Interviewer: The target is a BlaI/MecI/CopY family transcriptional regulator from Bacteroidales, and its site is largely helical, with hydrophobic side chains flanked by charged ones.

Target sequence: MKKELEKLTDKEEETLTLLWEYGPCAVKELLAHFSEPKPHVNTLSTFVRSLEHKGYVGHEPGRYGGFNYFATCSKSDYRRGVLSKIVQRFFGSAFSLASNLVEDHLDDEELRSLLKMIENNKKIENNKKGAGK

Starting 80-residue minibinder: SISIEELLDSIDDPAGFAAAKIPLLPFMERALRKLLRSVRSRRQRRKIRRARRILRAMRESDGDFEDLERALERVVRILQ

Predicted starting complex, target first:
Amino acid sequence: MKKELEKLTDKEEETLTLLWEYGPCAVKELLAHFSEPKPHVNTLSTFVRSLEHKGYVGHEPGRYGGFNYFATCSKSDYRRGVLSKIVQRFFGSAFSLASNLVEDHLDDEELRSLLKMIENNKKIENNKKGAGK
Amino acid sequence: SISIEELLDSIDDPAGFAAAKIPLLPFMERALRKLLRSVRSRRQRRKIRRARRILRAMRESDGDFEDLERALERVVRILQ
């Protein structure tokens, strides 16, 4: 089953961004890279565990005990995933509106062109999801 | 005819991310323009015009990725 990209809070996204830059690292080390005001270490641990639950972060044993955390996806892949979901919703809404209008306006070439464009993108996107593992 | 995949590949700008340079925004604006030519409902036309203004403002700005994401979320919410 292909996992859908879960939405991140602003704080979770900030945490992931620092892990892209400074990981692998422990939570206390990561905390040092936050600008003021810094979150409490327990709060940051909660962000990191949430990211791990959502599948964005992994861990490995630290050299002197504890865990080092690291991002499991690249910044580029994350950004592409976020935009892909928003774009799908945009064209889904546009398709719905256009489909209703075509029933009343069968000769509207611009509406038919829009529907065709959306259909073609849907086929390519489904193919990419199957191939993109 | 450009695919959504090709539009999304533009977010990997090696010079750095710039929302204004992404061909996705003009493409989405064009899709909404096509809808606006045919939609007669005053309510729906207002929604489509508002969504187009947001896309245009984003295309004309120095926005980063977070700005783009927020703008697109607003557009999708308006159109739902």
């Amino acid at each position: 089953m292909k996992k859908e990209l879960e939405k991140l809070t602003d704080k979770e996204e900030e945490t992931l961004t620092l892990l892209w830059e400074y990981g692998p690292c422990a939570v206390k080390e990561l905390l040092a890279h936050f600008s003021e005001p810094k979150p409490h270490v327990n709060t940051l641990s909660t962000f990191v565990r949430s990211l791990e639950h959502k599948g964005y972060v992994g861990h490995e044993p630290g050299r002197y005990g504890g865990f080092n955390y690291f991002a499991t996806c690249s910044k580029s892949d994350y950004r592409r995933g976020v935009l892909s979901k928003i774009v799908q919703r945009f064209f889904g809404s546009a398709f719905s509106l256009a489909s209703n209008l075509v029933e009343d306006h069968l000769d509207d070439e611009e509406l038919r062109s829009l529907l065709k464009m959306i259909e073609n993108n849907k086929k390519i996107e489904n193919n990419k999801k199957g191939a993109g593992k | 005819s450009i695919s959504i995949e090709e539009l999304l590949d533009s977010i990997d700008d090696p010079a750095g991310f710039a929302a204004a340079k992404i061909p996705l925004l003009p493409f989405m604006e064009r899709a909404l323009r096509k809808l606006l030519r045919s939609v007669r409902s005053r309510r729906q036309r207002r929604k489509i015009r508002r969504a187009r203004r947001i896309l245009r403002a984003m295309r004309e700005s120095d926005g980063d990725f977070e700005d783009l994401e927020r703008a697109l979320e607003r557009v999708v919410r308006i159109l739902q």

Designer: Structures and binding outcomes here are all computed, not measured. Each trial is compared with the reference, the best design so far.

Interviewer: What's the verdict on the binder changes L8→N, R37→K, L68→Y and E73→M?

Designer: Unfavourable, with weaker predicted binding. Polar N8 gives up leucine's packing against target R80, L83 and S84, while K37 and M73 lose salt bridges to target E110 and R89 respectively. The binder also shifts position.

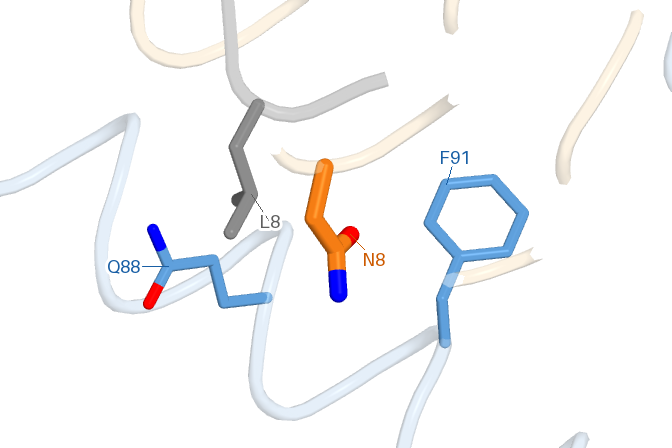
L8→N overlaid near target Q88 and F91, with the old side chain gray, the new orange and target residues blue. In every panel, a dashed line is a polar contact in that particular model; the description keeps to bonds found in a majority of the models.

Interviewer: Would one anticipate lower predicted affinity with L35→F, R37→Y, F65→I and E66→R?

Designer: Yes, predicted affinity is much lower. F35 still reaches the target's hydrophobic patch around A94, but Y37 loses the E110 bridge, and the smaller I65 lets go of target V82 and L83.

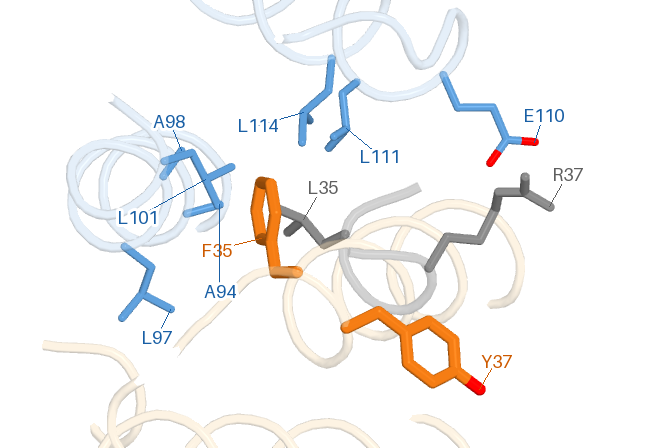
L35→F and R37→Y with target A94, L101 and E110.

Interviewer: True or false: Q44→M, F65→D, E69→W and E73→N strengthen modelled binding.

Designer: False; predicted binding gets far weaker, and no reliable complex emerges. Putting a charge where F65 meets target V82 and L83 is one plausible cost.

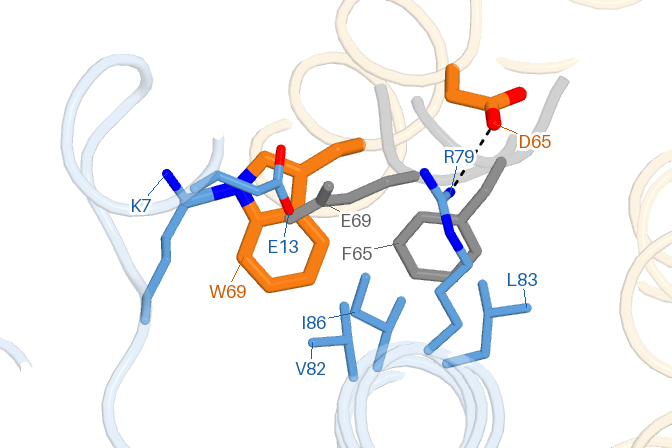
E69→W and F65→D with target E13, V82 and L83.

Interviewer: Do E5→W, F27→H, V39→Y and F65→Y push computed affinity up or down?

Designer: Sharply down, in the prediction. The binder's placement is uncertain, but more polar rings may suit the hydrophobic contacts poorly, including those of F27 with target F91 and M117.

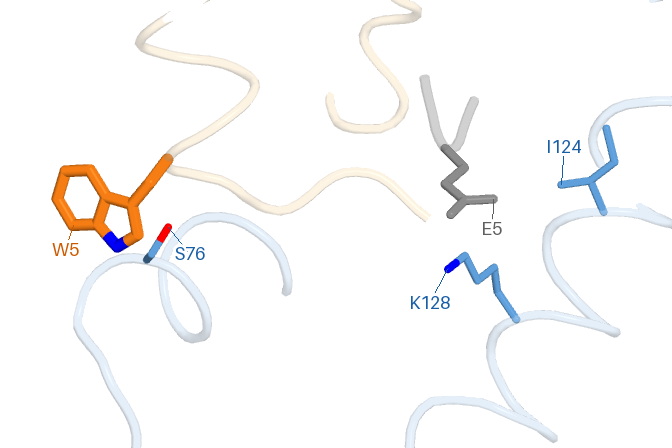
E5→W overlaid near target I124 and K128.

Interviewer: What's the verdict on R33→F, R37→Y, F65→R and L79→R?

Designer: Very unfavourable for modelled binding, with no dependable docking. Arginines replace side chains that rest against target L83 and F90, where burying a charge is probably costly.

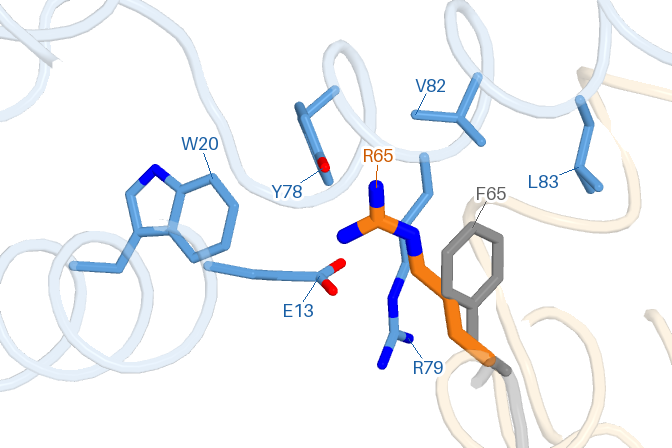
F65→R overlaid near target R79, V82 and L83.

Interviewer: Are L24→G, R33→Q, R40→I and E66→G expected to weaken binding?

Designer: Yes, predicted binding is far weaker, and the bound arrangement is unclear. G24 lacks the side chain that meets target V87, and two new glycines could loosen the binder's helices.

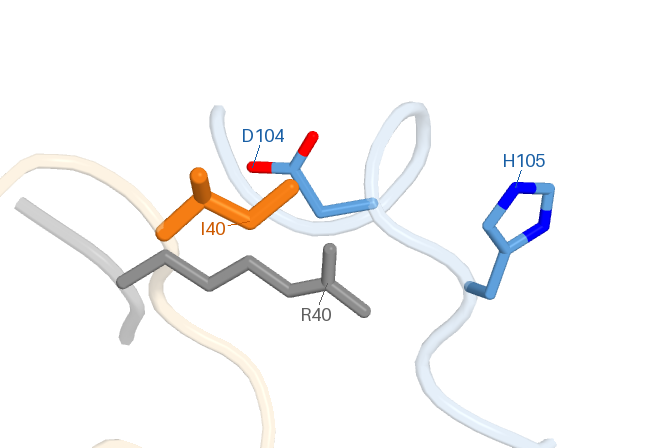
R40→I with target D104 and H105.

Interviewer: True or false: I11→Y, L35→A, S38→R and R70→K improve predicted binding.

Designer: False; computed binding weakens. In a shifted complex, R38 reaches target L101 and pairs with D104. However, A35 only grazes target A98, whereas leucine covers A94, L97, A98 and L114. That loss may outweigh the gains.

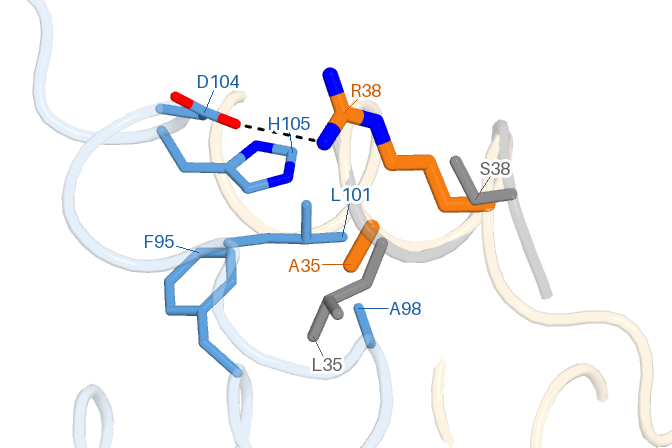
S38→R and L35→A overlaid near target A98, L101 and D104.

Interviewer: Which way do E5→F, E69→H, L72→T and E73→P move modelled affinity?

Designer: Far down, by prediction, with no trustworthy structure. Binder L72 and E73 both lie against target I86; threonine offers less hydrophobic surface, and proline probably disrupts their helix.

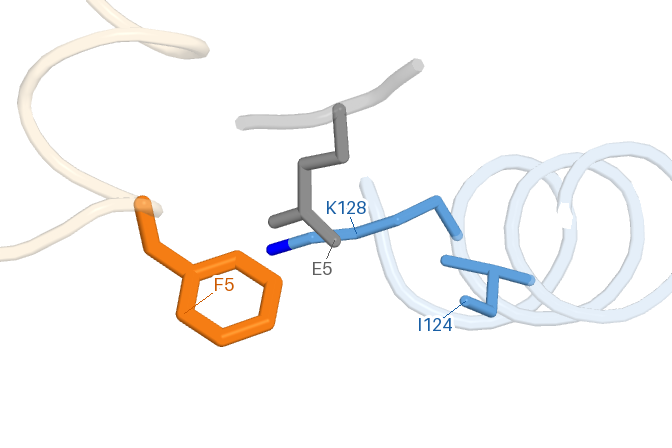
E5→F overlaid near target I124 and K128.

Interviewer: Your verdict on L35→K, L68→V, V75→I and Q80→Y?

Designer: Unfavourable, with much weaker predicted binding and no settled placement. K35 is a likely contributor, since it would bring a charge into the hydrophobic patch around target L97 and L114.

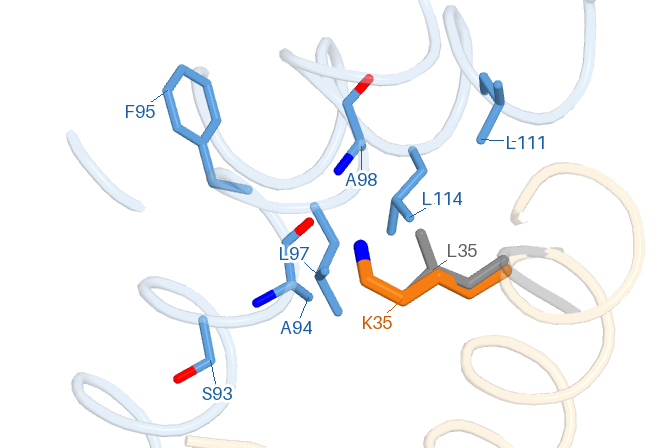
L35→K overlaid near target A94, L97 and L114.

Interviewer: Would one anticipate poorer predicted binding from E5→A, L8→I, P26→S and A31→V?

Designer: No; predicted binding is better, and this becomes the reference. V31 reaches target F90, L114 and I118, where alanine meets only M117, so it may fill the space better. I8 settles against target R79 and R80, while A5 loses target K128. S26 makes no lasting contact, though removing proline could steady its helix. No single change can be credited.

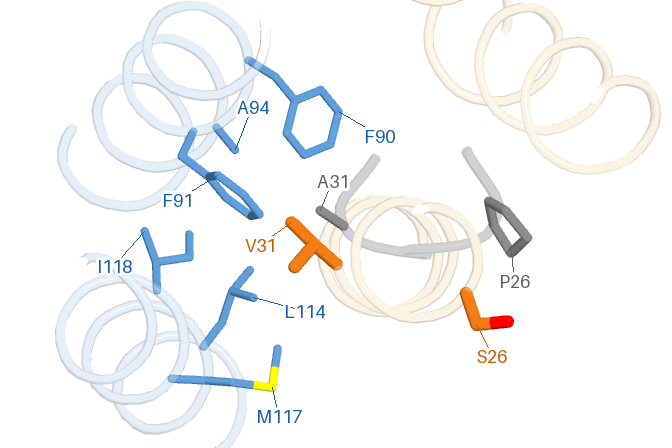
A31→V and P26→S with target F90, L114 and I118.

Interviewer: True or false: adding A15→E, S38→R, V39→I and E69→K strengthens computed binding.

Designer: True, predicted binding improves, and all four carry forward into the reference. R38 replaces serine's hydrogen bond to target D108 with salt bridges to D108 and E110, and lies along L101 and L111. I39 also meets L101. K69 turns a likely repulsion from target E13 into a salt bridge, while E15 has no consistent partner. These gains apparently outweigh lost bridges to target R79 and R89.

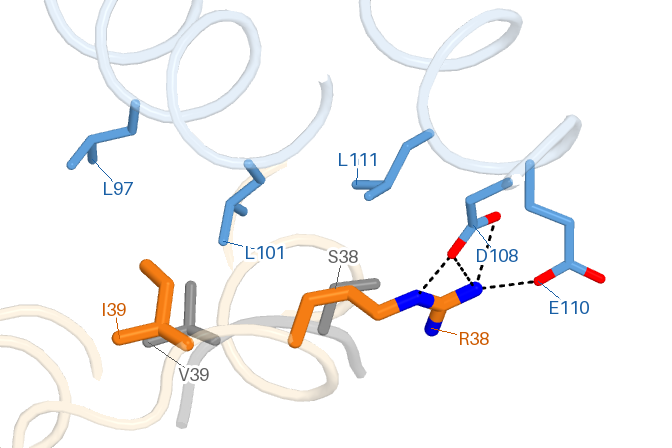
S38→R and V39→I with target L101, D108 and E110.

Interviewer: Do L32→Y, L35→S, R38→S and I39→G raise or lower the expected affinity?

Designer: They lower predicted affinity greatly, leaving no credible complex. Shrinking positions 35, 38 and 39 together presumably strips packing from target L97, L101 and L114, along with the arginine's salt bridges.

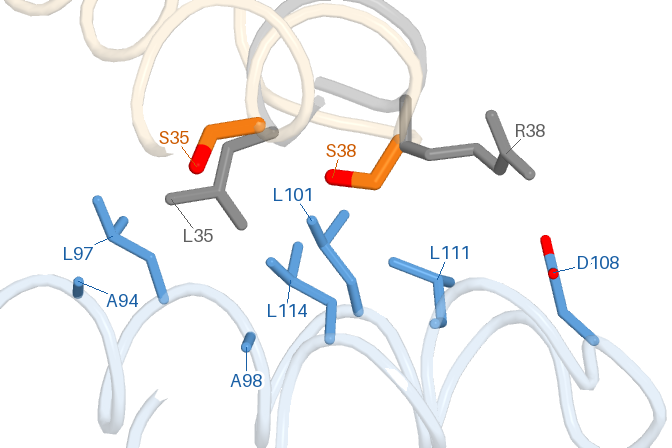
L35→S and R38→S overlaid near target L97, L101 and D108.

Interviewer: What's the verdict on E66→Q, K69→E, L72→N and V75→F?

Designer: Strongly unfavourable for computed binding. The geometry is unresolved, but E69 would again face the target's acidic E13, N72 would put a polar group against target I86, and F75 might crowd target F90.

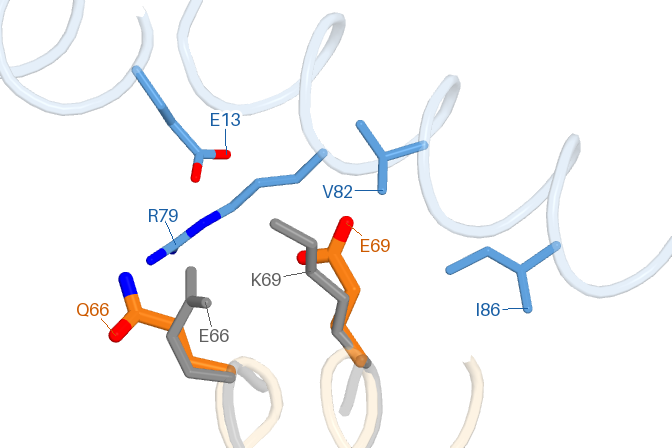
K69→E and E66→Q overlaid near target E13 and R79.

Interviewer: Is the variant with I8→L, R38→S, L68→F and K69→E expected to bind less well than the reference?

Designer: Yes, predicted binding is weaker. L8 and F68 both contact target L83, but S38 offers just a hydrogen bond to target D108, and E69 sets like charges together at target E13. The lost charge pairing probably matters.

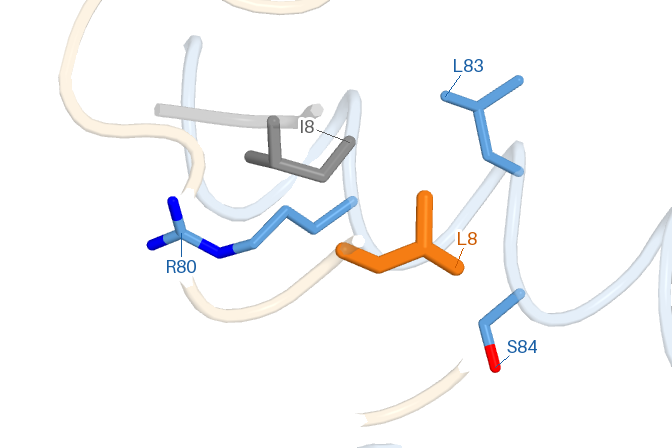
I8→L overlaid near target R80, L83 and S84.

Interviewer: True or false: I39→H, F65→M, E66→V and E73→K tighten predicted binding.

Designer: False; modelled binding is far weaker, with no clear docking. The changes may disturb packing on target L101 and L83, and K73 could repel target R89.

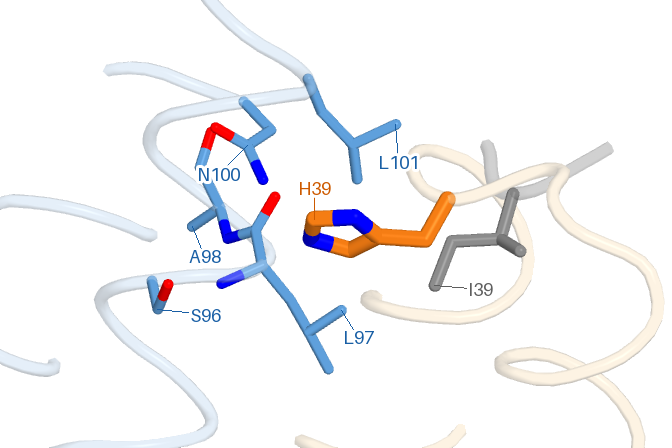
I39→H overlaid near target L97 and L101.

Interviewer: In your opinion, do S1→W, R38→N, K69→H and L79→T send predicted affinity up or down?

Designer: Down, as modelled. N38 and H69 keep some packing but lose the bridges to target D108, E110 and E13. The smaller T79 leaves target F90, and W1 finds no lasting partner.

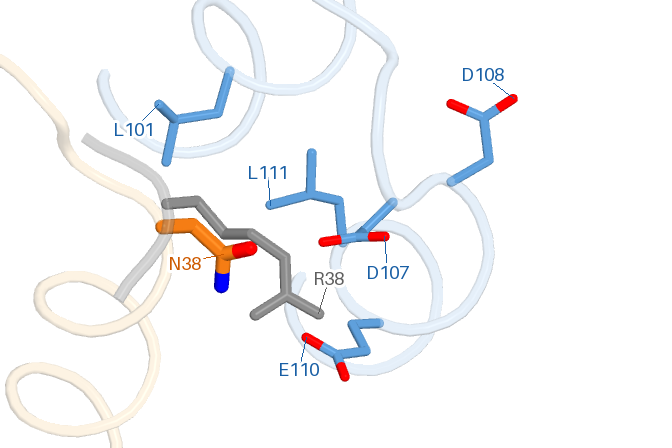
R38→N with target D108, E110 and L111.

Interviewer: What's the verdict on A5→S, F27→L, V31→M and R38→Y?

Designer: Neutral. Predicted binding is essentially unchanged, so the reference stays. L27 only brushes target F91 and M117, but M31 covers both, perhaps compensating. Y38 lies against target L101, H105 and L111 and hydrogen-bonds to D108, suggesting that broad packing can stand in for salt bridges there.

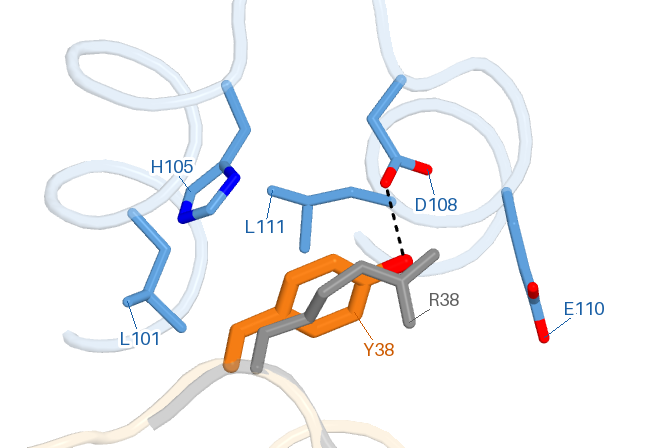
R38→Y with target L101, H105, D108 and L111.

Interviewer: Which design comes out best overall?

Designer: The predictions favour the one carrying E5→A, L8→I, P26→S and A31→V, together with A15→E, S38→R, V39→I and E69→K.

Final sequence: SISIAELIDSIDDPEGFAAAKIPLLSFMERVLRKLLRRIRSRRQRRKIRRARRILRAMRESDGDFEDLKRALERVVRILQ

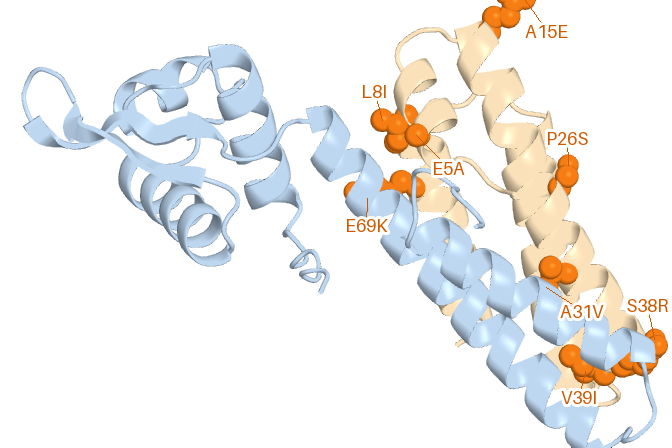
The final complex, with the target pale blue, the binder pale orange and side chains that differ from the start as orange spheres.

Interviewer: What does this target want from a binder?

Designer: The predictions favour a hydrophobic face with matched charges at its edges, although grouped changes make each position's role an inference. On the binder's second helix, L24, F27, M28 and L32 cover target V87, F90 and F91, and L35 occupies the patch formed by A94, L97, A98 and L114. Valine or methionine at binder position 31 reaches target I118, and I39 in the following loop meets L101. On the fourth helix, F65 and L72 cover target L83 and I86, while V75, V76 and L79 gather around F90.

At the edges, they favour lysine at 69, opposite target E13, and a large side chain with a polar tip at 38, arginine or tyrosine, that both packs and engages target D108. Arginine there is no guarantee, since predicted binding falls in a variant that also trims L35. They argue against shrinking or charging the hydrophobic anchors, placing an acid at 69, and introducing glycine or proline into the helices.